Interviewer: The target is the uncharacterized protein YjfN from Escherichia coli O6:H1: QSAEFASADCVTGLNEIGQISVSNISGDPQDVERIVALKADEQGASWYRIITMYEDQQPDNWRVQAILYA

The starting nanobody, numbered sequentially along its chain, is: DVQLVESGGGLVQAGGSLRLSCAASGFTSDDFYEYWGRQAPGKGREWVSGITGDFSIPAYAKSVKGRFTISRDNAKNTLYLQMNNLKPEDTALYYCARYWWGSWSWSYWGQGTQVTVSS

Here is the predicted structure of the unmutated complex.
Amino acid sequence: QSAEFASADCVTGLNEIGQISVSNISGDPQDVERIVALKADEQGASWYRIITMYEDQQPDNWRVQAILYA
Amino acid sequence: DVQLVESGGGLVQAGGSLRLSCAASGFTSDDFYEYWGRQAPGKGREWVSGITGDFSIPAYAKSVKGRFTISRDNAKNTLYLQMNNLKPEDTALYYCARYWWGSWSWSYWGQGTQVTVSS
Repeated sequence: QSAEFASADCVTGLNEIGQISVSNISGDPQDVERIVALKADEQGASWYRIITMYEDQQPDNWRVQAILYA
Repeated sequence: DVQLVESGGGLVQAGGSLRLSCAASGFTSDDFYEYWGRQAPGKGREWVSGITGDFSIPAYAKSVKGRFTISRDNAKNTLYLQMNNLKPEDTALYYCARYWWGSWSWSYWGQGTQVTVSS
């Protein structure tokens, strides 16, 4: 079961289980989300919310932080 | 459907300032990533600055950090880019884009607004 994006309105009812930081993601925001969803699933989360996304050191090389929920 | 319309570009001397606006029609939410990109002649598209819909943390490309400030007015459904200390290398067509988290669809973008910085 792949983890899904939790909207700001929905997150108030979810149990936060952690936070992840993922770096060296190439591509566009869809590519970033794909990787975040995979990492969230690997951590046993059902939901994630992306809170920061920025280019790190090189063009199209993203760093992202996300909150994970059960 | 959402339409994005950029404005505020123009011709400016090096060291000058401009403020770009990106007005979005349609609904607003906290569930998107919104950003400014630019494309200079002979170059590919370059991400400039982005912000999540909830205004959590704005982010900037290394080349503009300290000179550009991104902000959003949710009441007006409008994204801004304040550009200070402009340099000739900032010359480009500037466009805004929006990607909804969880939609798995491509980003929406406008037609762009031209910024030309003379030396």

Designer: Every structure and outcome here is a computed prediction, with nothing measured in a lab.

Interviewer: What's the likely effect of T52F, in the binder's CDR2?

Designer: Likely a large loss in binding. The threonine rests against target I51, whereas with phenylalanine the binder cannot be placed reliably. The ring may be hard to accommodate in this sequence. The starting design remains our baseline.

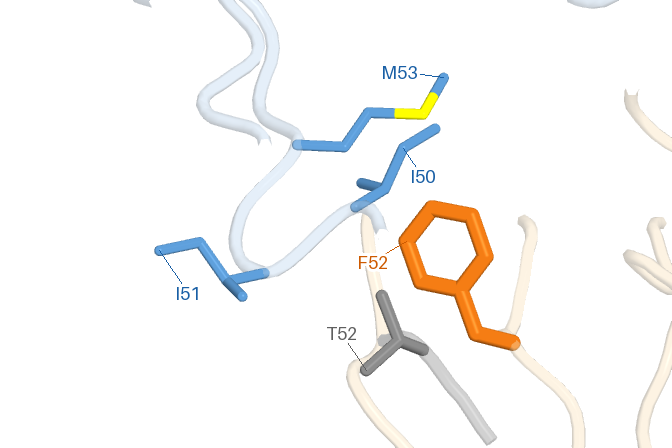
T52F beside target I50, I51 and M53, with the old side chain gray, the new one orange and target residues blue. Here and below, any dashes link polar atoms that lie close in one sampled model; the description keeps to bonds found in a majority of the models.

Interviewer: Might T52F/W101F be expected to bind more poorly?

Designer: Yes, far poorer binding is expected. In the baseline, CDR3's W101 lies against target F5, E33, I50 and M53, but this mutant has no convincing bound arrangement. Since T52F alone does the same, we learn little about W101F.

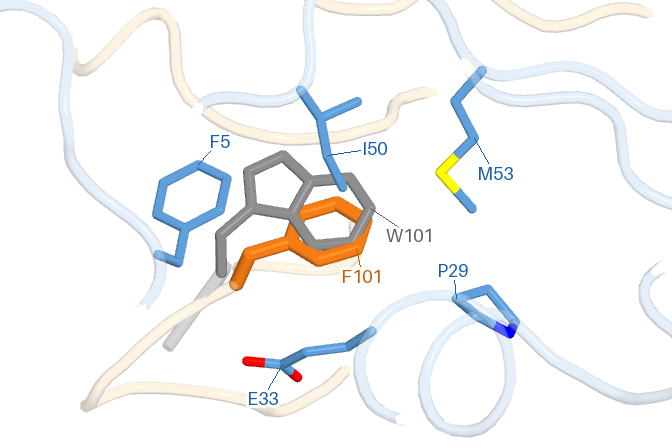
W101F with target F5, P29, E33, I50 and M53.

Interviewer: Characterise the effect of T52F/W100L on binding.

Designer: Slightly favourable in the prediction, so this becomes the baseline. Binder position 52 trades its contact with target I51 for target T52 and M53, along the same strand, and binder Y35 gains target P29. In CDR3, W100 only grazes target E33, and leucine makes no lasting contact there. Comparison with T52F alone suggests that W100L lets the binder accommodate F52, though the contacts don't show how.

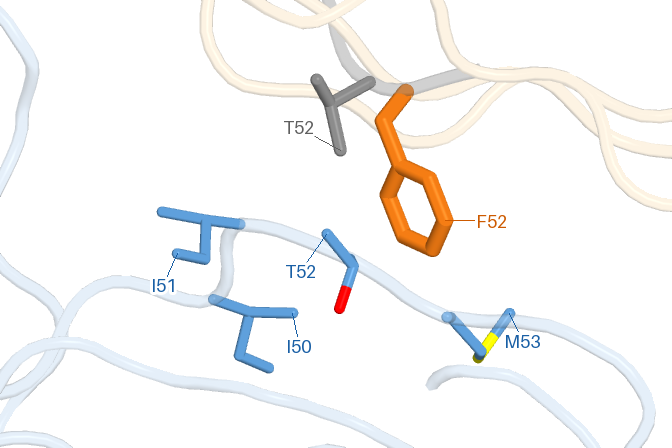
T52F with target I50, I51, T52 and M53.

Interviewer: Would S105G/W106P, in CDR3, strengthen the binder's grip?

Designer: No, predicted binding stays roughly where it is, so neither substitution is kept. Binder position 105 loses its backbone hydrogen bond to target Q30, and proline gives up the tryptophan's faint touch on that residue. Elsewhere, binder I57 replaces A59 against target Y54, while binder Y33 and Y35 lose target M53 and P29, respectively.

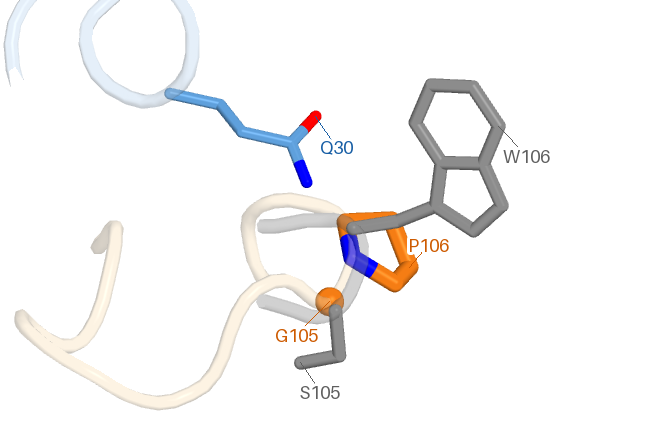
S105G/W106P with target Q30.

Interviewer: Would W104M bind less well than the baseline?

Designer: No, it should bind about as well, and the baseline stands. Like tryptophan, methionine at this CDR3 position lies against E33 and R34 on the target's helix, so an aromatic ring seems unnecessary. Binder W106 gains a backbone hydrogen bond to target Q30, while binder Y35 and W47 lose target P29 and W62, respectively.

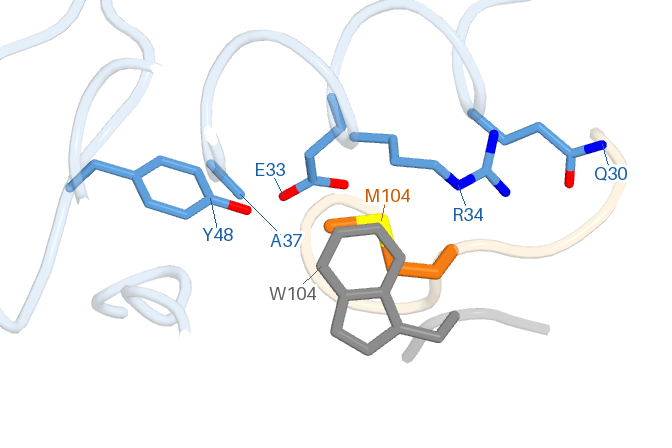
W104M with target Q30, E33, R34, A37 and Y48.

Interviewer: Can you tell me whether F52L/W104G damages the interface?

Designer: Yes, binding likely suffers, and the pair is set aside. Leucine keeps phenylalanine's contacts with target T52 and M53, but glycine has no side chain to lay against target E33 and R34. Binder Y35 also loses target P29, while binder A59 gains target E55. This mutant alone can't tell us which substitution is responsible.

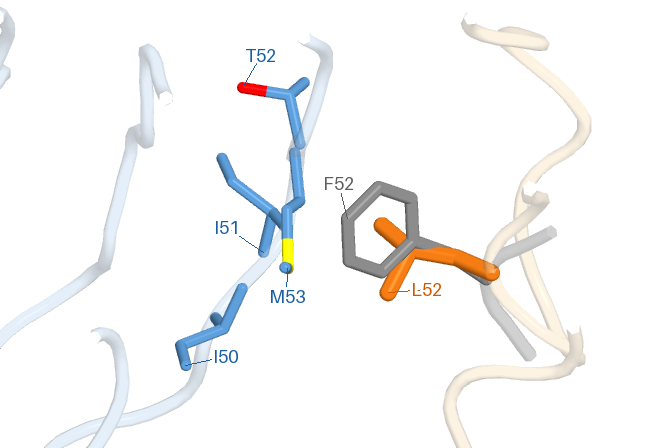
F52L with target I50, I51, T52 and M53.

Interviewer: What's the likely effect of W101Y?

Designer: Likely a large loss, so it is dropped. The tryptophan sits against target F5, E33 and I50, and with tyrosine no dependable complex emerges. Perhaps its hydroxyl is costly to bury in this partly hydrophobic patch without a suitable hydrogen-bond partner.

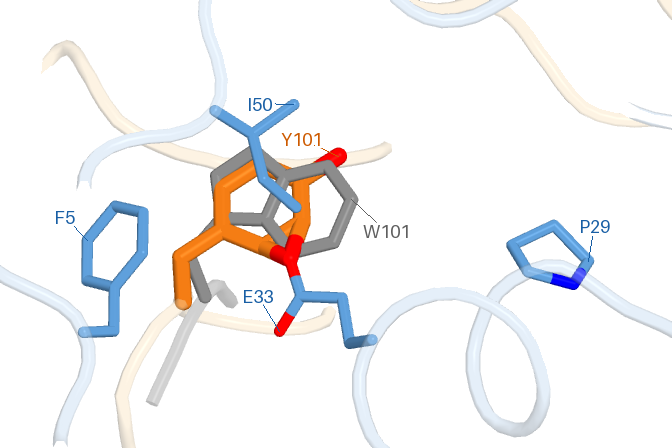
W101Y with target F5, P29, E33 and I50.

Interviewer: Might W101F on its own be expected to bind more poorly?

Designer: Yes, poorer binding is expected, though the drop is smaller than with tyrosine. Phenylalanine retains target F5, E33 and I50 and adds M53. However, binder F52 comes away from target T52 and M53, and binder Y35 from target P29. The ring seems to fit locally at a cost to other contacts, and the baseline stands.

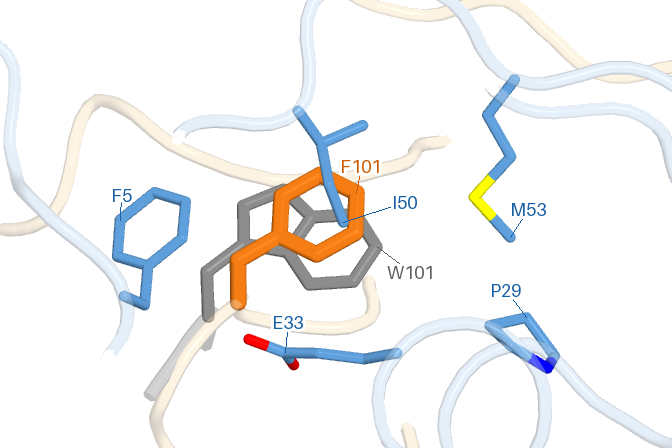
W101F with target F5, P29, E33, I50 and M53.

Interviewer: Characterise the effect of W101F/G102Y.

Designer: Strongly unfavourable: predicted binding suffers badly, and the pair is not kept. In the baseline, CDR3's G102 hydrogen-bonds through its backbone to target E33, beside the contacts of binder W101. The mutant cannot be placed with confidence. It fares worse than W101F alone, which suggests that a bulky residue at 102 obstructs the backbone's close approach.

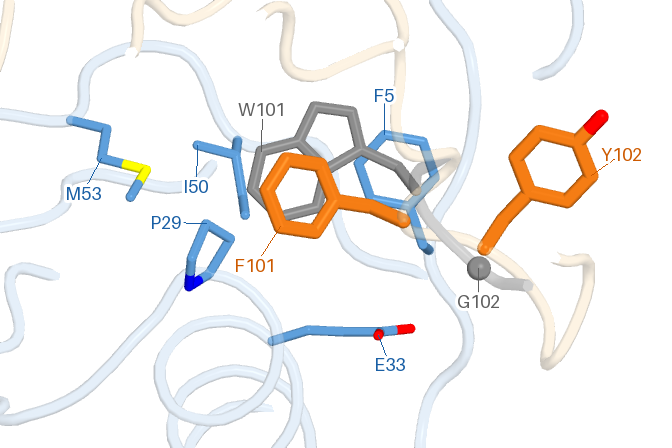
W101F/G102Y with target F5, P29, E33, I50 and M53.

Interviewer: Would Y35F/G102I strengthen the grip?

Designer: No, it is predicted to weaken the grip greatly, so the baseline stays. There is no trustworthy complex in which to trace CDR1's Y35 contact with target P29, or binder G102's bond to target E33. Branched isoleucine may not suit a loop shaped around glycine, but losing the tyrosine hydroxyl could also matter.

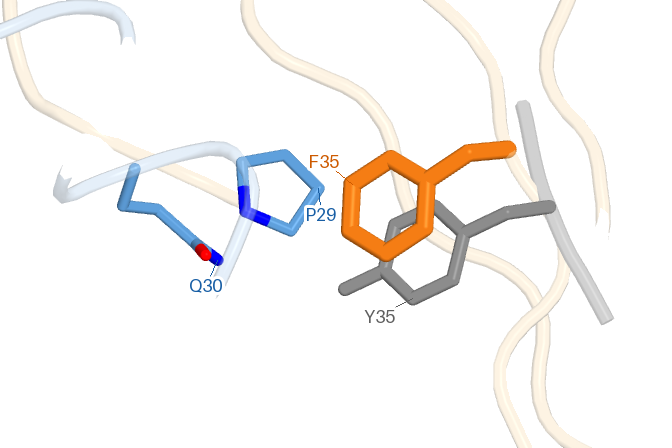
Y35F with target P29 and Q30.

Interviewer: Would F52M/W104G bind less well than the baseline?

Designer: No, about as well in the prediction, and it is not adopted. Methionine meets target I50 in place of target T52 and M53. Glycine gives up target E33 and R34 but bonds through its backbone to target Q30, and binder S56 gains a hydrogen bond to the backbone of target I51. Only position 52 separates this from F52L/W104G, so flexible methionine appears to suit the strand better than leucine here.

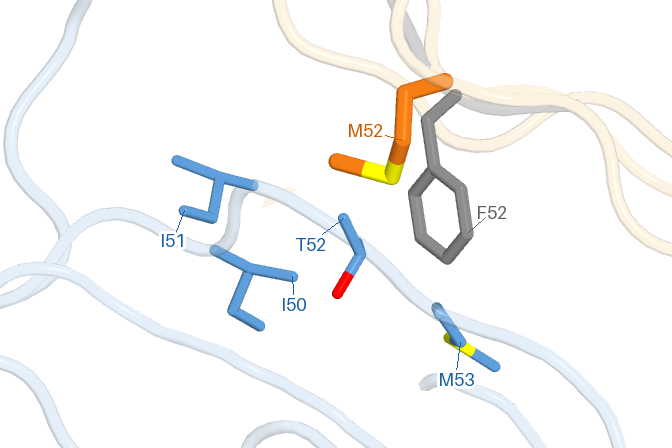
F52M with target I50, I51, T52 and M53.

Interviewer: Can you tell me whether S105G alone damages the interface?

Designer: No, binding likely holds, and the baseline keeps its serine. The hydrogen bond to target Q30 survives, plausibly because it uses the binder's backbone and needs no side chain. Binder Y35 loses target P29 without evident cost.

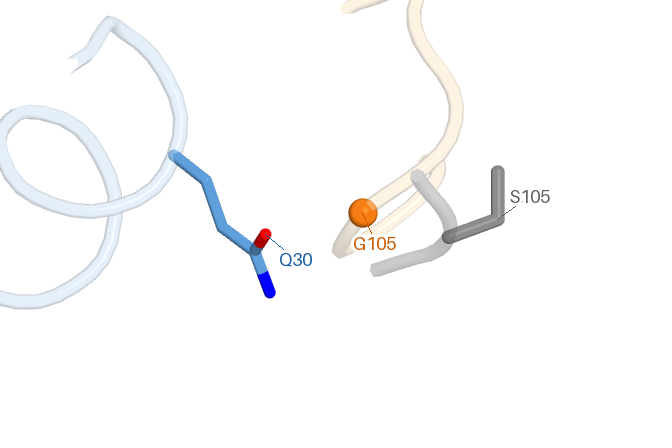
S105G with target Q30.

Interviewer: What's the likely effect of I57N/W101F?

Designer: Likely a gain in binding, and both substitutions join the baseline. In CDR2, I57 only brushes target T52. Asparagine settles against it and hydrogen-bonds to the backbone of target I51. Binder F101 keeps the tryptophan's contacts with target F5, E33 and I50 and adds M53. Because W101F alone is unfavourable in the same background, the gain points to I57N, whose amide can pair with a strand's exposed backbone as isoleucine's side chain cannot.

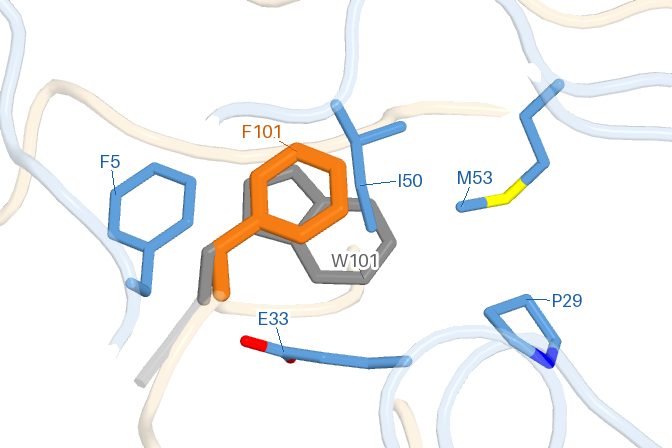
W101F with target F5, P29, E33, I50 and M53.

Interviewer: Might W106P be expected to bind more poorly?

Designer: No, it should bind better, and it is carried forward. The tryptophan leans on target D28, whereas proline only skims target Q30, so the contacts don't explain the gain. Proline restricts the backbone and may steady CDR3. Any such benefit seems to depend on context, since S105G/W106P is neutral on the earlier baseline.

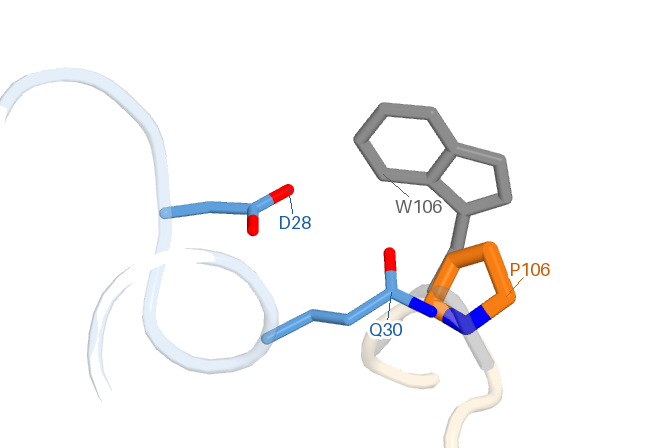
W106P with target D28 and Q30.

Interviewer: Characterise the effect of S105G on this baseline.

Designer: Unfavourable: modelled binding suffers, so serine stays. Both residues make only glancing contact with target Q30, and binder W104 even gains target A37, so the contacts offer no explanation. The same substitution is neutral earlier; perhaps glycine's flexibility matters more in a loop that now carries F101 and P106.

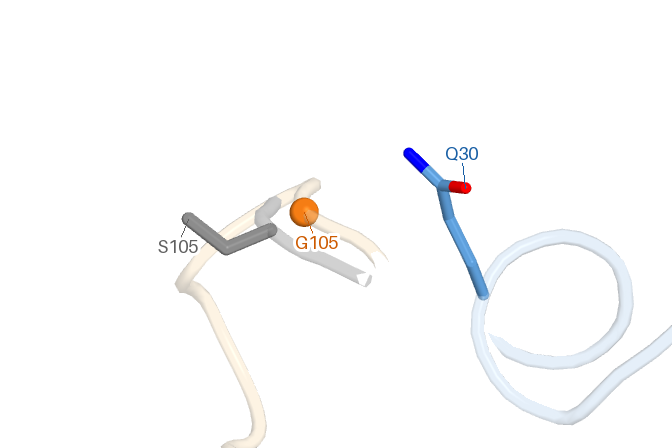
S105G with target Q30.

Interviewer: Would W104G alone strengthen the grip?

Designer: No, expected binding stays about level, and tryptophan is retained. Glycine loses both the backbone hydrogen bond to target Q30 and the packing against target E33 and R34, leaving a light touch on Q30. For all its contacts, the large side chain apparently contributes little overall.

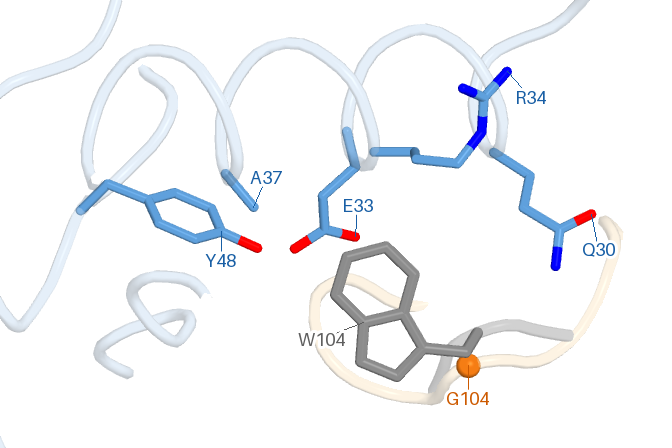
W104G with target Q30, E33, R34, A37 and Y48.

Interviewer: Would D31Y, in CDR1, bind less well than the baseline?

Designer: No, it should bind about as well, leaving the baseline unchanged. Tyrosine keeps the contacts with target loop residues F5 and S7 but loses aspartate's salt bridge to target R49. Binder F55 gains target I51. Either that compensates, or the salt bridge is worth little.

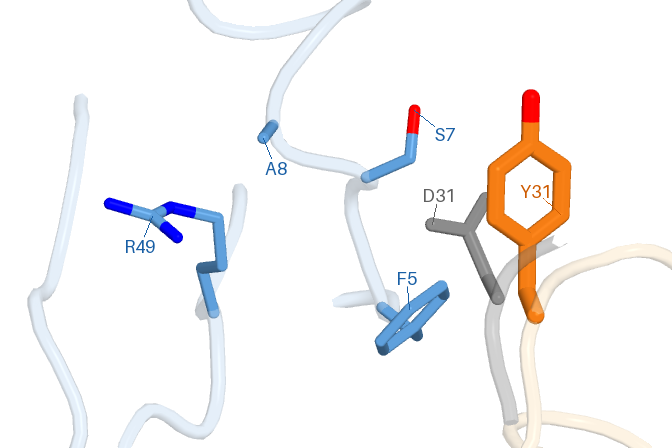
D31Y with target F5, S7, A8 and R49.

Interviewer: Which design comes out best overall?

Designer: The one carrying T52F/I57N/W100L/W101F/W106P. It has a confidently modelled interface and is predicted to bind far better than the start: DVQLVESGGGLVQAGGSLRLSCAASGFTSDDFYEYWGRQAPGKGREWVSGIFGDFSNPAYAKSVKGRFTISRDNAKNTLYLQMNNLKPEDTALYYCARYLFGSWSPSYWGQGTQVTVSS

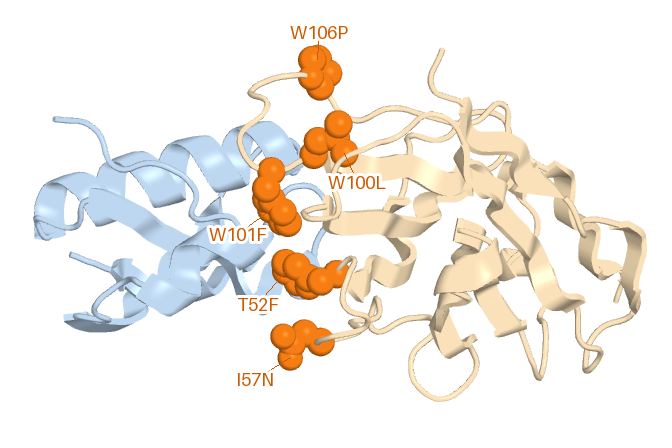
The whole final complex, with the target pale blue, the binder pale orange and side chains that differ from the start as orange spheres.

Interviewer: What does this target want from a binder?

Designer: The predictions favour hydrophobic packing along the target strand from I50 to M53, together with hydrogen bonds to its backbone. Binder F52 and F101 supply the packing, with F101 also reaching target F5 and E33, while the amide of binder N57 bonds to target I51. These choices depend on one another: F52 is favoured alongside L100, and F101 alongside N57.

At the target's helix, they favour glycine at binder position 102, whose backbone bonds to target E33. Further along CDR3, serine at 105 and proline at 106 are preferred together, despite little direct contact.

Other binder aromatics complete the modelled interface: Y33 on target M53 and W62, Y35 on target P29, framework W47 on target Y54, E55 and W62, and Y99 on target P29, Q30 and E33. None is varied alone, so their importance is inferred from contacts.

Binder positions 31 and 104 look tolerant of the substitutions tried. The predictions argue against tyrosine at 101, bulky side chains at 102, phenylalanine at 52 while W100 remains, and glycine at 105 in the final loop.